Client: What is the starting design, and how does it sit on the target?

Consultant: The target is a carboxymuconolactone decarboxylase family protein from an unclassified Bordetella: MNRGNSQPVLEAMRSEFPFLADATEAYALGDVWGRTVLDDRTRQIAAVAAFAAMGETGMMSVHAGYALNIGVPAEELKEAIYLVTVTSGFPPAIAASQALSKVIAQHAVTPGGKQK

The starting design is a 94-residue minibinder: SSYLERVQDEDEAEALIADLVERSLELAGEDDDGARREYREEFRRAFALLREYAARVPDKAEGDRFVEQLVRQVRSGQLSPEQFRAIAQRRLAQ

Every structure and outcome here comes from computational prediction, with nothing measured at the bench. The binder's fourth helix runs along target G34, T36, D40 and W33. In the following loop, binder Q78 nestles among target L29, W33 and Y66, while the fifth helix meets target E25 through D31.

Client: Should Q69N+R72N+I87V bind worse than this baseline?

Consultant: No, it is predicted to bind better, and becomes the baseline. Binder Q69 hydrogen-bonded to target D40 and R43; the shorter asparagine bonds to the backbone of target L38 and D40, which may seat the helix more snugly. Binder N72 stays against target D40, and V87 keeps target G30 but loses L29. No single mutation can take the credit.

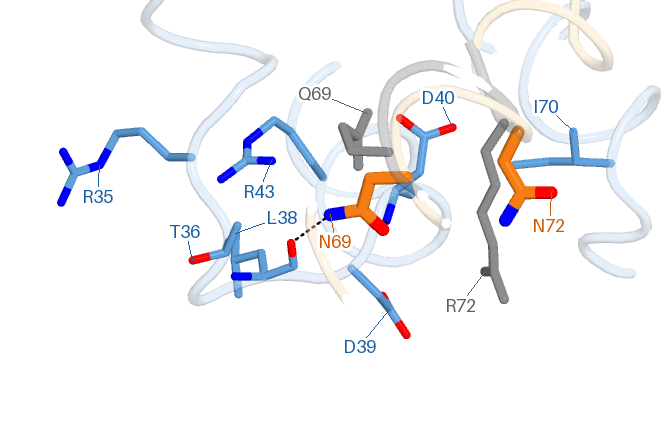
Q69N and R72N near target L38, D39, D40 and R43, with old side chains gray, new ones orange and target residues blue. Only one of the repeated predictions is pictured each time, with dashes for its possible hydrogen bonds; the text follows the consensus of the predictions, so the two can differ.

Client: What's the binding outcome of E30D+A48D+Q73A?

Consultant: A predicted reduction. Binder Q73 lay against target W33 and hydrogen-bonded to its backbone and to D40; alanine only grazes D40. That is the likeliest cause, since binder positions 30 and 48 had little or no contact.

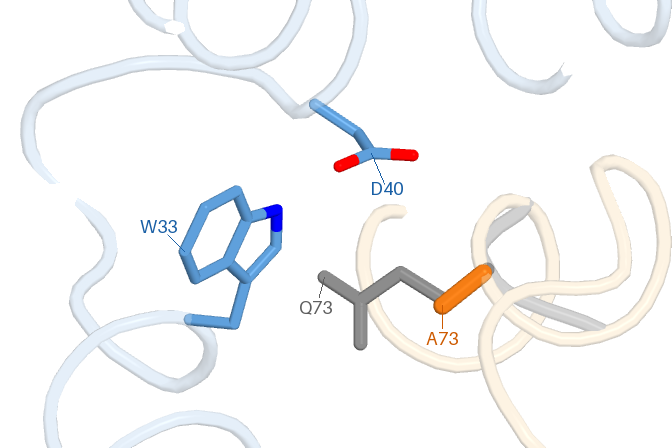
Q73A beside target W33 and D40.

Client: What verdict would you give S76D+E82S?

Consultant: Very unfavourable; predicted binding falls sharply, with no reliable pose. Binder S76 rested against target Y66, its backbone bonding to target N69, whereas E82 had no lasting contact. Aspartate's charge may be poorly accommodated beside that aromatic ring.

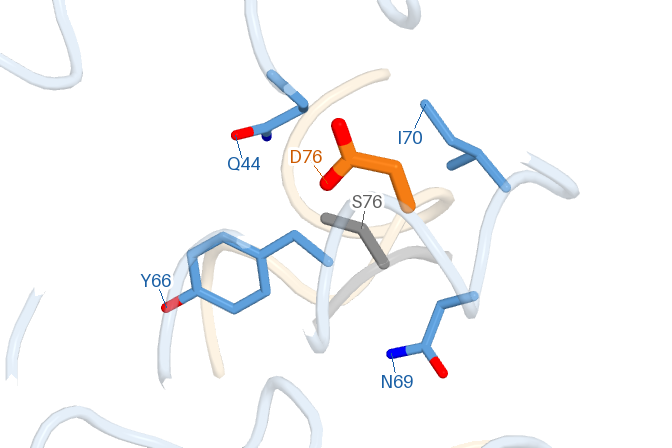
S76D near target Q44, Y66, N69 and I70.

Client: Does D32E+Q73I+S76H improve binding?

Consultant: No, predicted binding is far worse, and the placement is uncertain. Isoleucine cannot make binder Q73's side-chain hydrogen bonds, and histidine may crowd target Y66 where serine fitted. Binder D32 had no steady contact to lose.

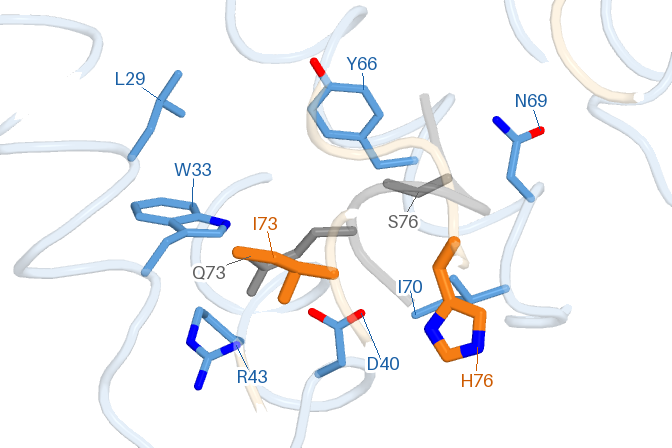
S76H and Q73I near target W33, D40, Y66 and N69.

Client: Is E26S+Y39F a gain, a loss or neutral?

Consultant: A predicted gain, so both mutations join the baseline. Binder Y39 had no stable contact, but phenylalanine, lacking the hydroxyl, lies against target R3 and G4. Binder position 26 loosens its touch on target G113. Elsewhere, binder E38 forms a salt bridge with target R3, and binder A28 and S80 meet target G4 and N5. Engaging the target's N-terminal loop may help, though either mutation could be responsible.

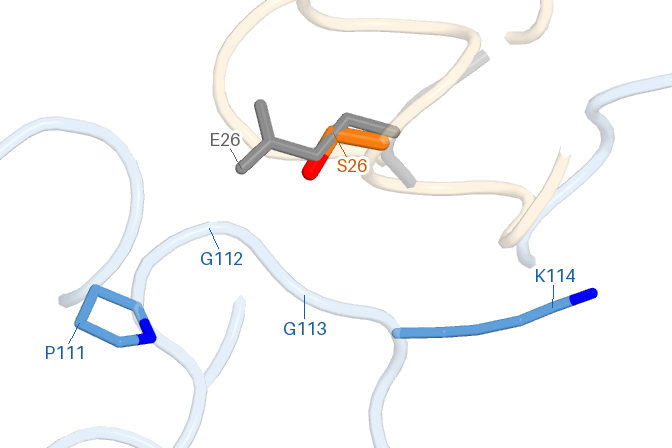
E26S beside target G112, G113 and K114.

Client: Should N69R+N72R+Q78M bind worse than the baseline?

Consultant: Yes, far worse in the prediction. Binder R69 gains a salt bridge with target D40 but brings its positive charge close to target R43, and R72 only skims D40. Methionine at binder 78 still fits among target L29, W33 and Y66, but loses the hydrogen bonds to Q44 and Q7.

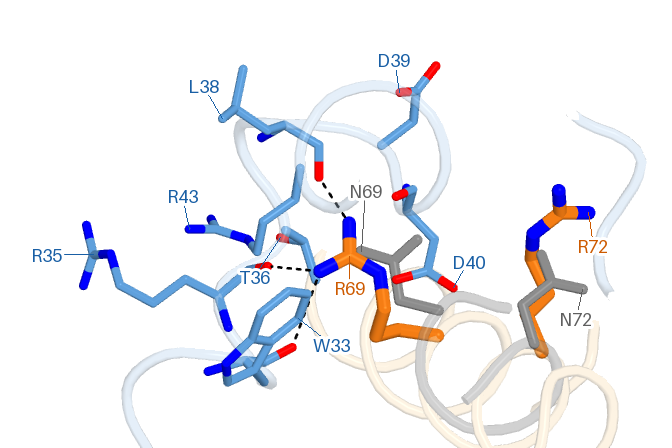
N69R and N72R near target L38, D40 and R43.

Client: What happens to binding with N69R+A88V?

Consultant: A large predicted reduction. Binder position 88 is off the interface before and after, pointing to the arginine. It again approaches target R43, while binder Q73 loses its bonds to target W33 and D40. Repulsion and bulk plausibly outweigh the salt bridge to D40.

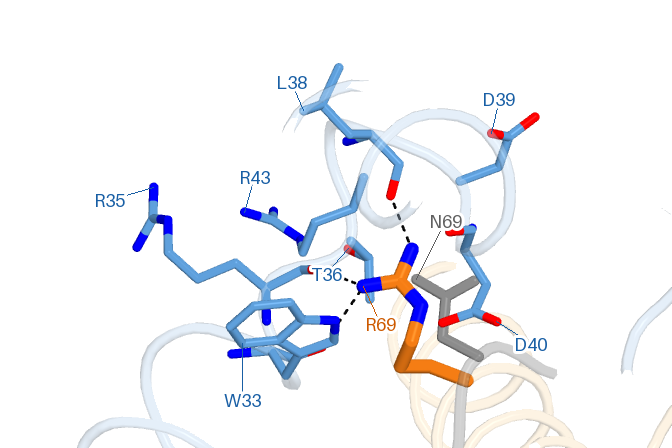
N69R near target W33, D40 and R43.

Client: What's your verdict on L27M+S76A?

Consultant: Unfavourable; predicted binding goes down. Binder M27 makes fuller contact with target N5, N69 and G112 than leucine did, and A76 retains serine's contacts with target Y66 and N69. Binder A28 leaves target G4, but the contacts offer no clear explanation.

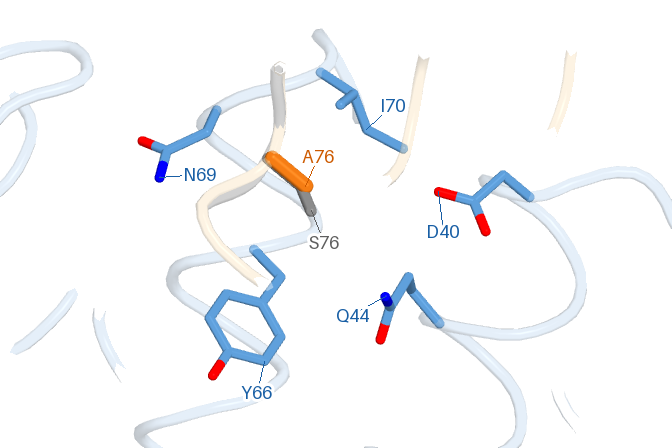
S76A near target Q44, Y66 and N69.

Client: Does S76D+Q78L+E82K improve binding?

Consultant: No, it is predicted to be much worse, without a dependable pose. Aspartate again replaces binder S76, and leucine cannot supply Q78's hydrogen bond to target Q44. Binder E82 only brushed the target's N-terminus, so I suspect the other two.

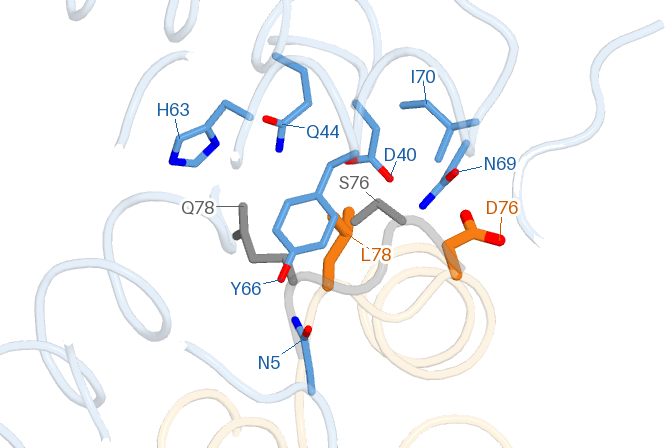
Q78L and S76D near target Q44, H63, Y66 and N69.

Client: How would you label G77A+Q78G?

Consultant: A heavy predicted loss, with no trustworthy arrangement. Binder G77 bonded through its backbone to target S6, and alanine may strain that turn. Glycine at 78 removes the whole side chain that sat among target L29, W33 and Y66.

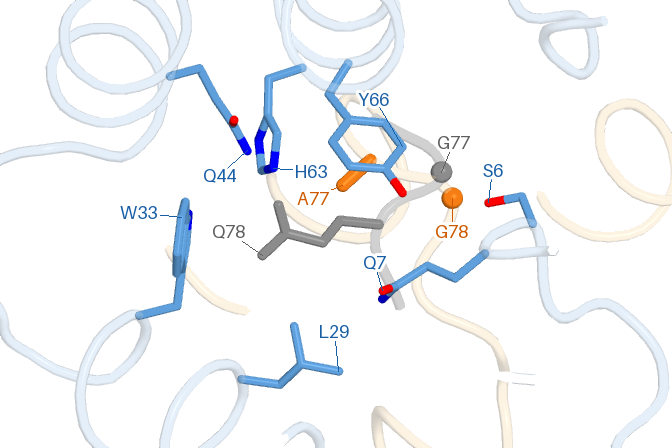
Q78G and G77A, laid onto the earlier design's pose, near target S6, L29, W33 and Y66.

Client: Would you expect F39E+R65S+Q78N to bind worse than the baseline?

Consultant: Yes, far worse, and the model cannot place it convincingly. Binder F39 loses the ring that met target R3 and G4, and R65 the long side chain that reached target T36. Asparagine at 78 keeps an amide but may fall short of target Q44. Any of these could contribute.

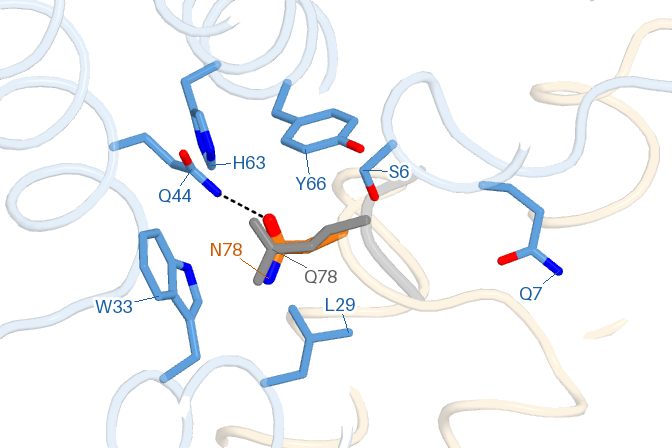
Q78N near target L29, W33, Q44 and Y66.

Client: What's the binding outcome of L27Y+A28S?

Consultant: No meaningful predicted shift, so the baseline stays. Binder Y27 leans on target N5, N69 and G112 and hydrogen-bonds to N69, where leucine made only glancing contact. Binder S28 eases away from target G4. The effects may cancel, or this edge may matter little.

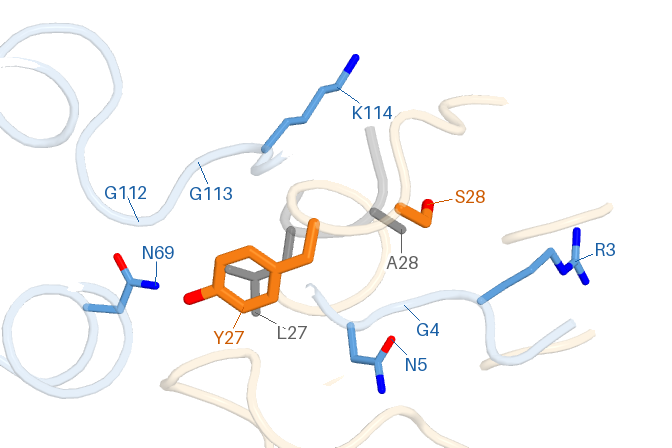
L27Y and A28S near target G4, N5, N69 and G112.

Client: What verdict does A35R+F39H get?

Consultant: Neutral; predicted binding is flat, and neither is kept. Binder A35 grazed target R3 and F39 lay against R3 and G4, but neither replacement holds a contact. Binder E38's salt bridge also disappears. This suggests the contacts with the target's N-terminal loop are dispensable, weakening that explanation for the earlier gain.

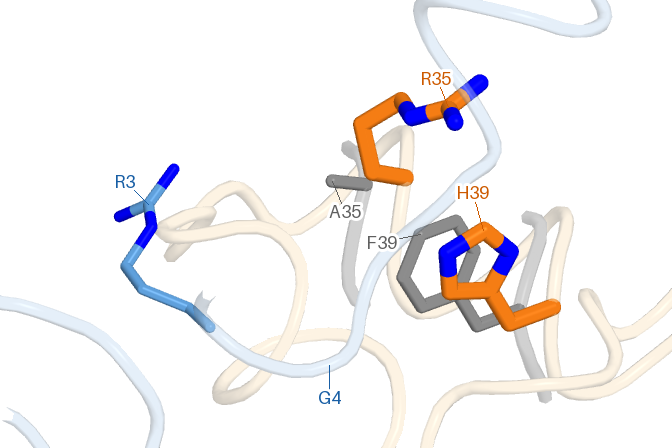
F39H and A35R near target R3 and G4.

Client: Does L27A+E38R+F66W improve binding?

Consultant: No, predicted binding is worse. Binder R38 gives up glutamate's salt bridge and shares target R3's charge, while A27 remains marginal. Binder W66 keeps target G34 and adds T36, but its bulk may shift the helix. The cause remains unresolved.

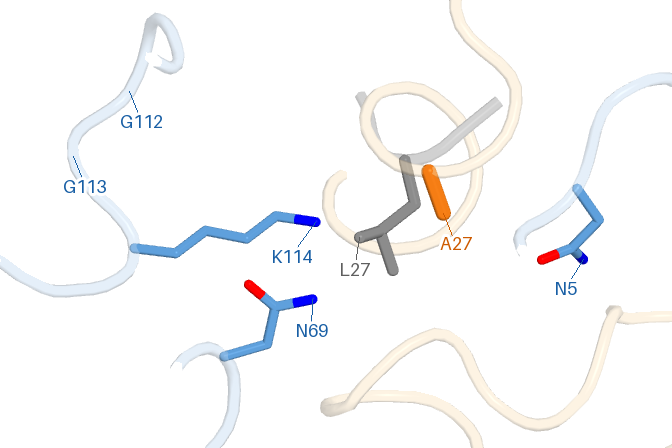
L27A near target N5, N69 and G112.

Client: Gain, loss or neutral for S76G+R90F?

Consultant: A large predicted loss, with no settled pose. Binder R90 formed a salt bridge with target D31 and bonded to A26's backbone; phenylalanine's side chain can do neither. Glycine at binder 76 leaves no side chain against target Y66 and may loosen the helix end.

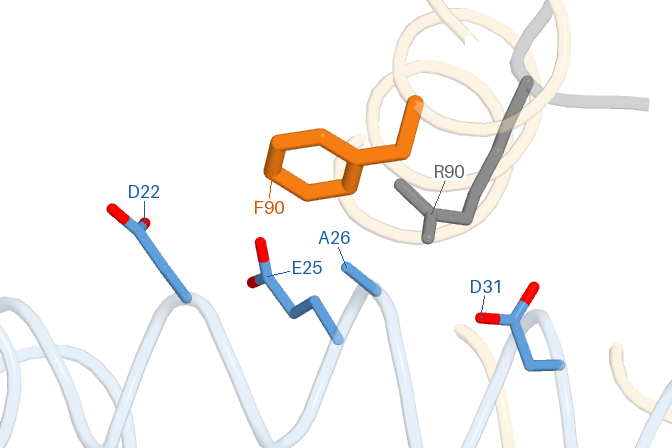
R90F near target E25, A26 and D31.

Client: Should L27K+E30D+F66R bind worse than the baseline?

Consultant: Yes, far worse by prediction. Binder D30 preserves the salt bridge with target R3, and K27 stays peripheral. Binder F66 covered target G34, whereas arginine merely brushes T36, and binder N69 loses target L38 and D39. Glycine leaves backbone exposed, which a flat ring probably covers better.

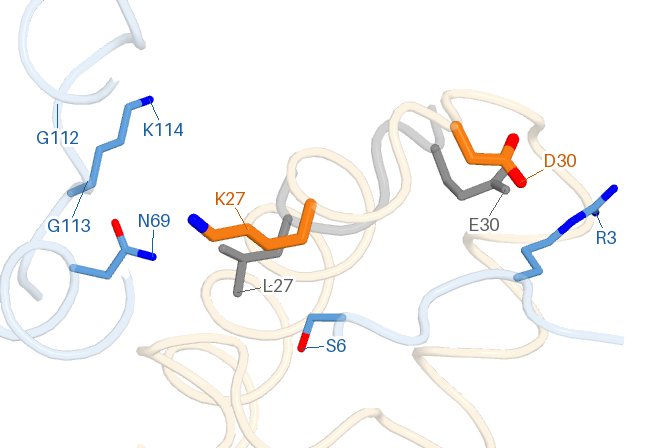
L27K and E30D near target R3, S6 and N69.

Client: What comes of N69V+R75T+E82S?

Consultant: A steep predicted reduction. Valine at binder 69 loses asparagine's hydrogen bonds to the backbone of target L38 and D40, leaving only faint contacts. Binder positions 75 and 82 were marginal already, so those lost bonds are the likeliest cause.

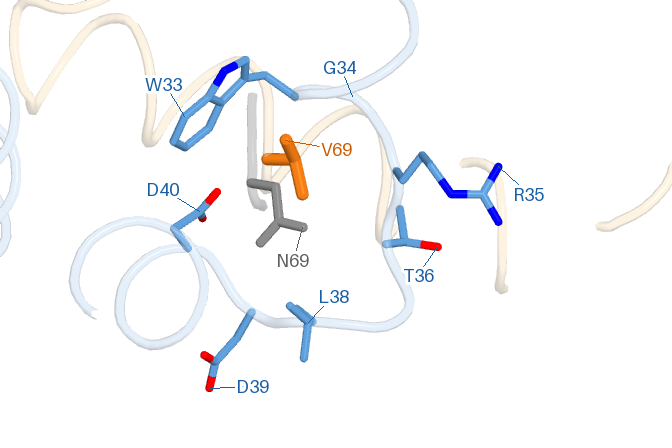
N69V near target T36, L38, D39 and D40.

Client: Which design comes out best overall?

Consultant: The one carrying E26S+Y39F+Q69N+R72N+I87V, predicted to bind far better than the start, with a confidently modelled interface: SSYLERVQDEDEAEALIADLVERSLSLAGEDDDGARREFREEFRRAFALLREYAARVPDKAEGDRFVENLVNQVRSGQLSPEQFRAVAQRRLAQ

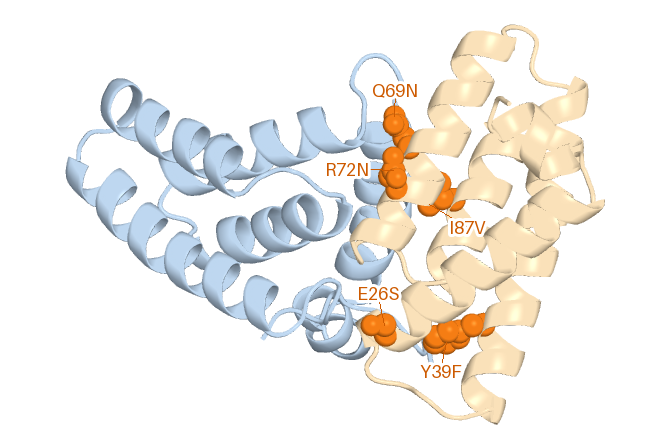
The final complex, with the target pale blue, the binder pale orange and side chains that differ from the start as orange spheres.

Client: So what does this target want from a binder?

Consultant: The predictions favor compact polar side chains on the fourth helix, though mutations always came in groups, so individual roles are inferred. Binder 69 suits asparagine, bonding to the backbone of target L38 and D40. Binder 73 suits glutamine against target W33 and D40, and 76 suits serine beside target Y66. Binder 78 suits glutamine, long enough to lie among target L29, W33 and Y66 and polar enough to bond to Q44. They also support retaining binder F66 over target G34, R65 at target T36, G77 in the turn and R90 paired with target D31.

They disfavor arginine at binder 69, near target R43, and side chains at 69, 73 or 78 that cannot hydrogen-bond. Every mutant altering binder 76 or 78 fares worse, even with conservative replacements. The edge around binder 27 and 39 looks more tolerant, but extra contacts there do not reliably raise predicted binding.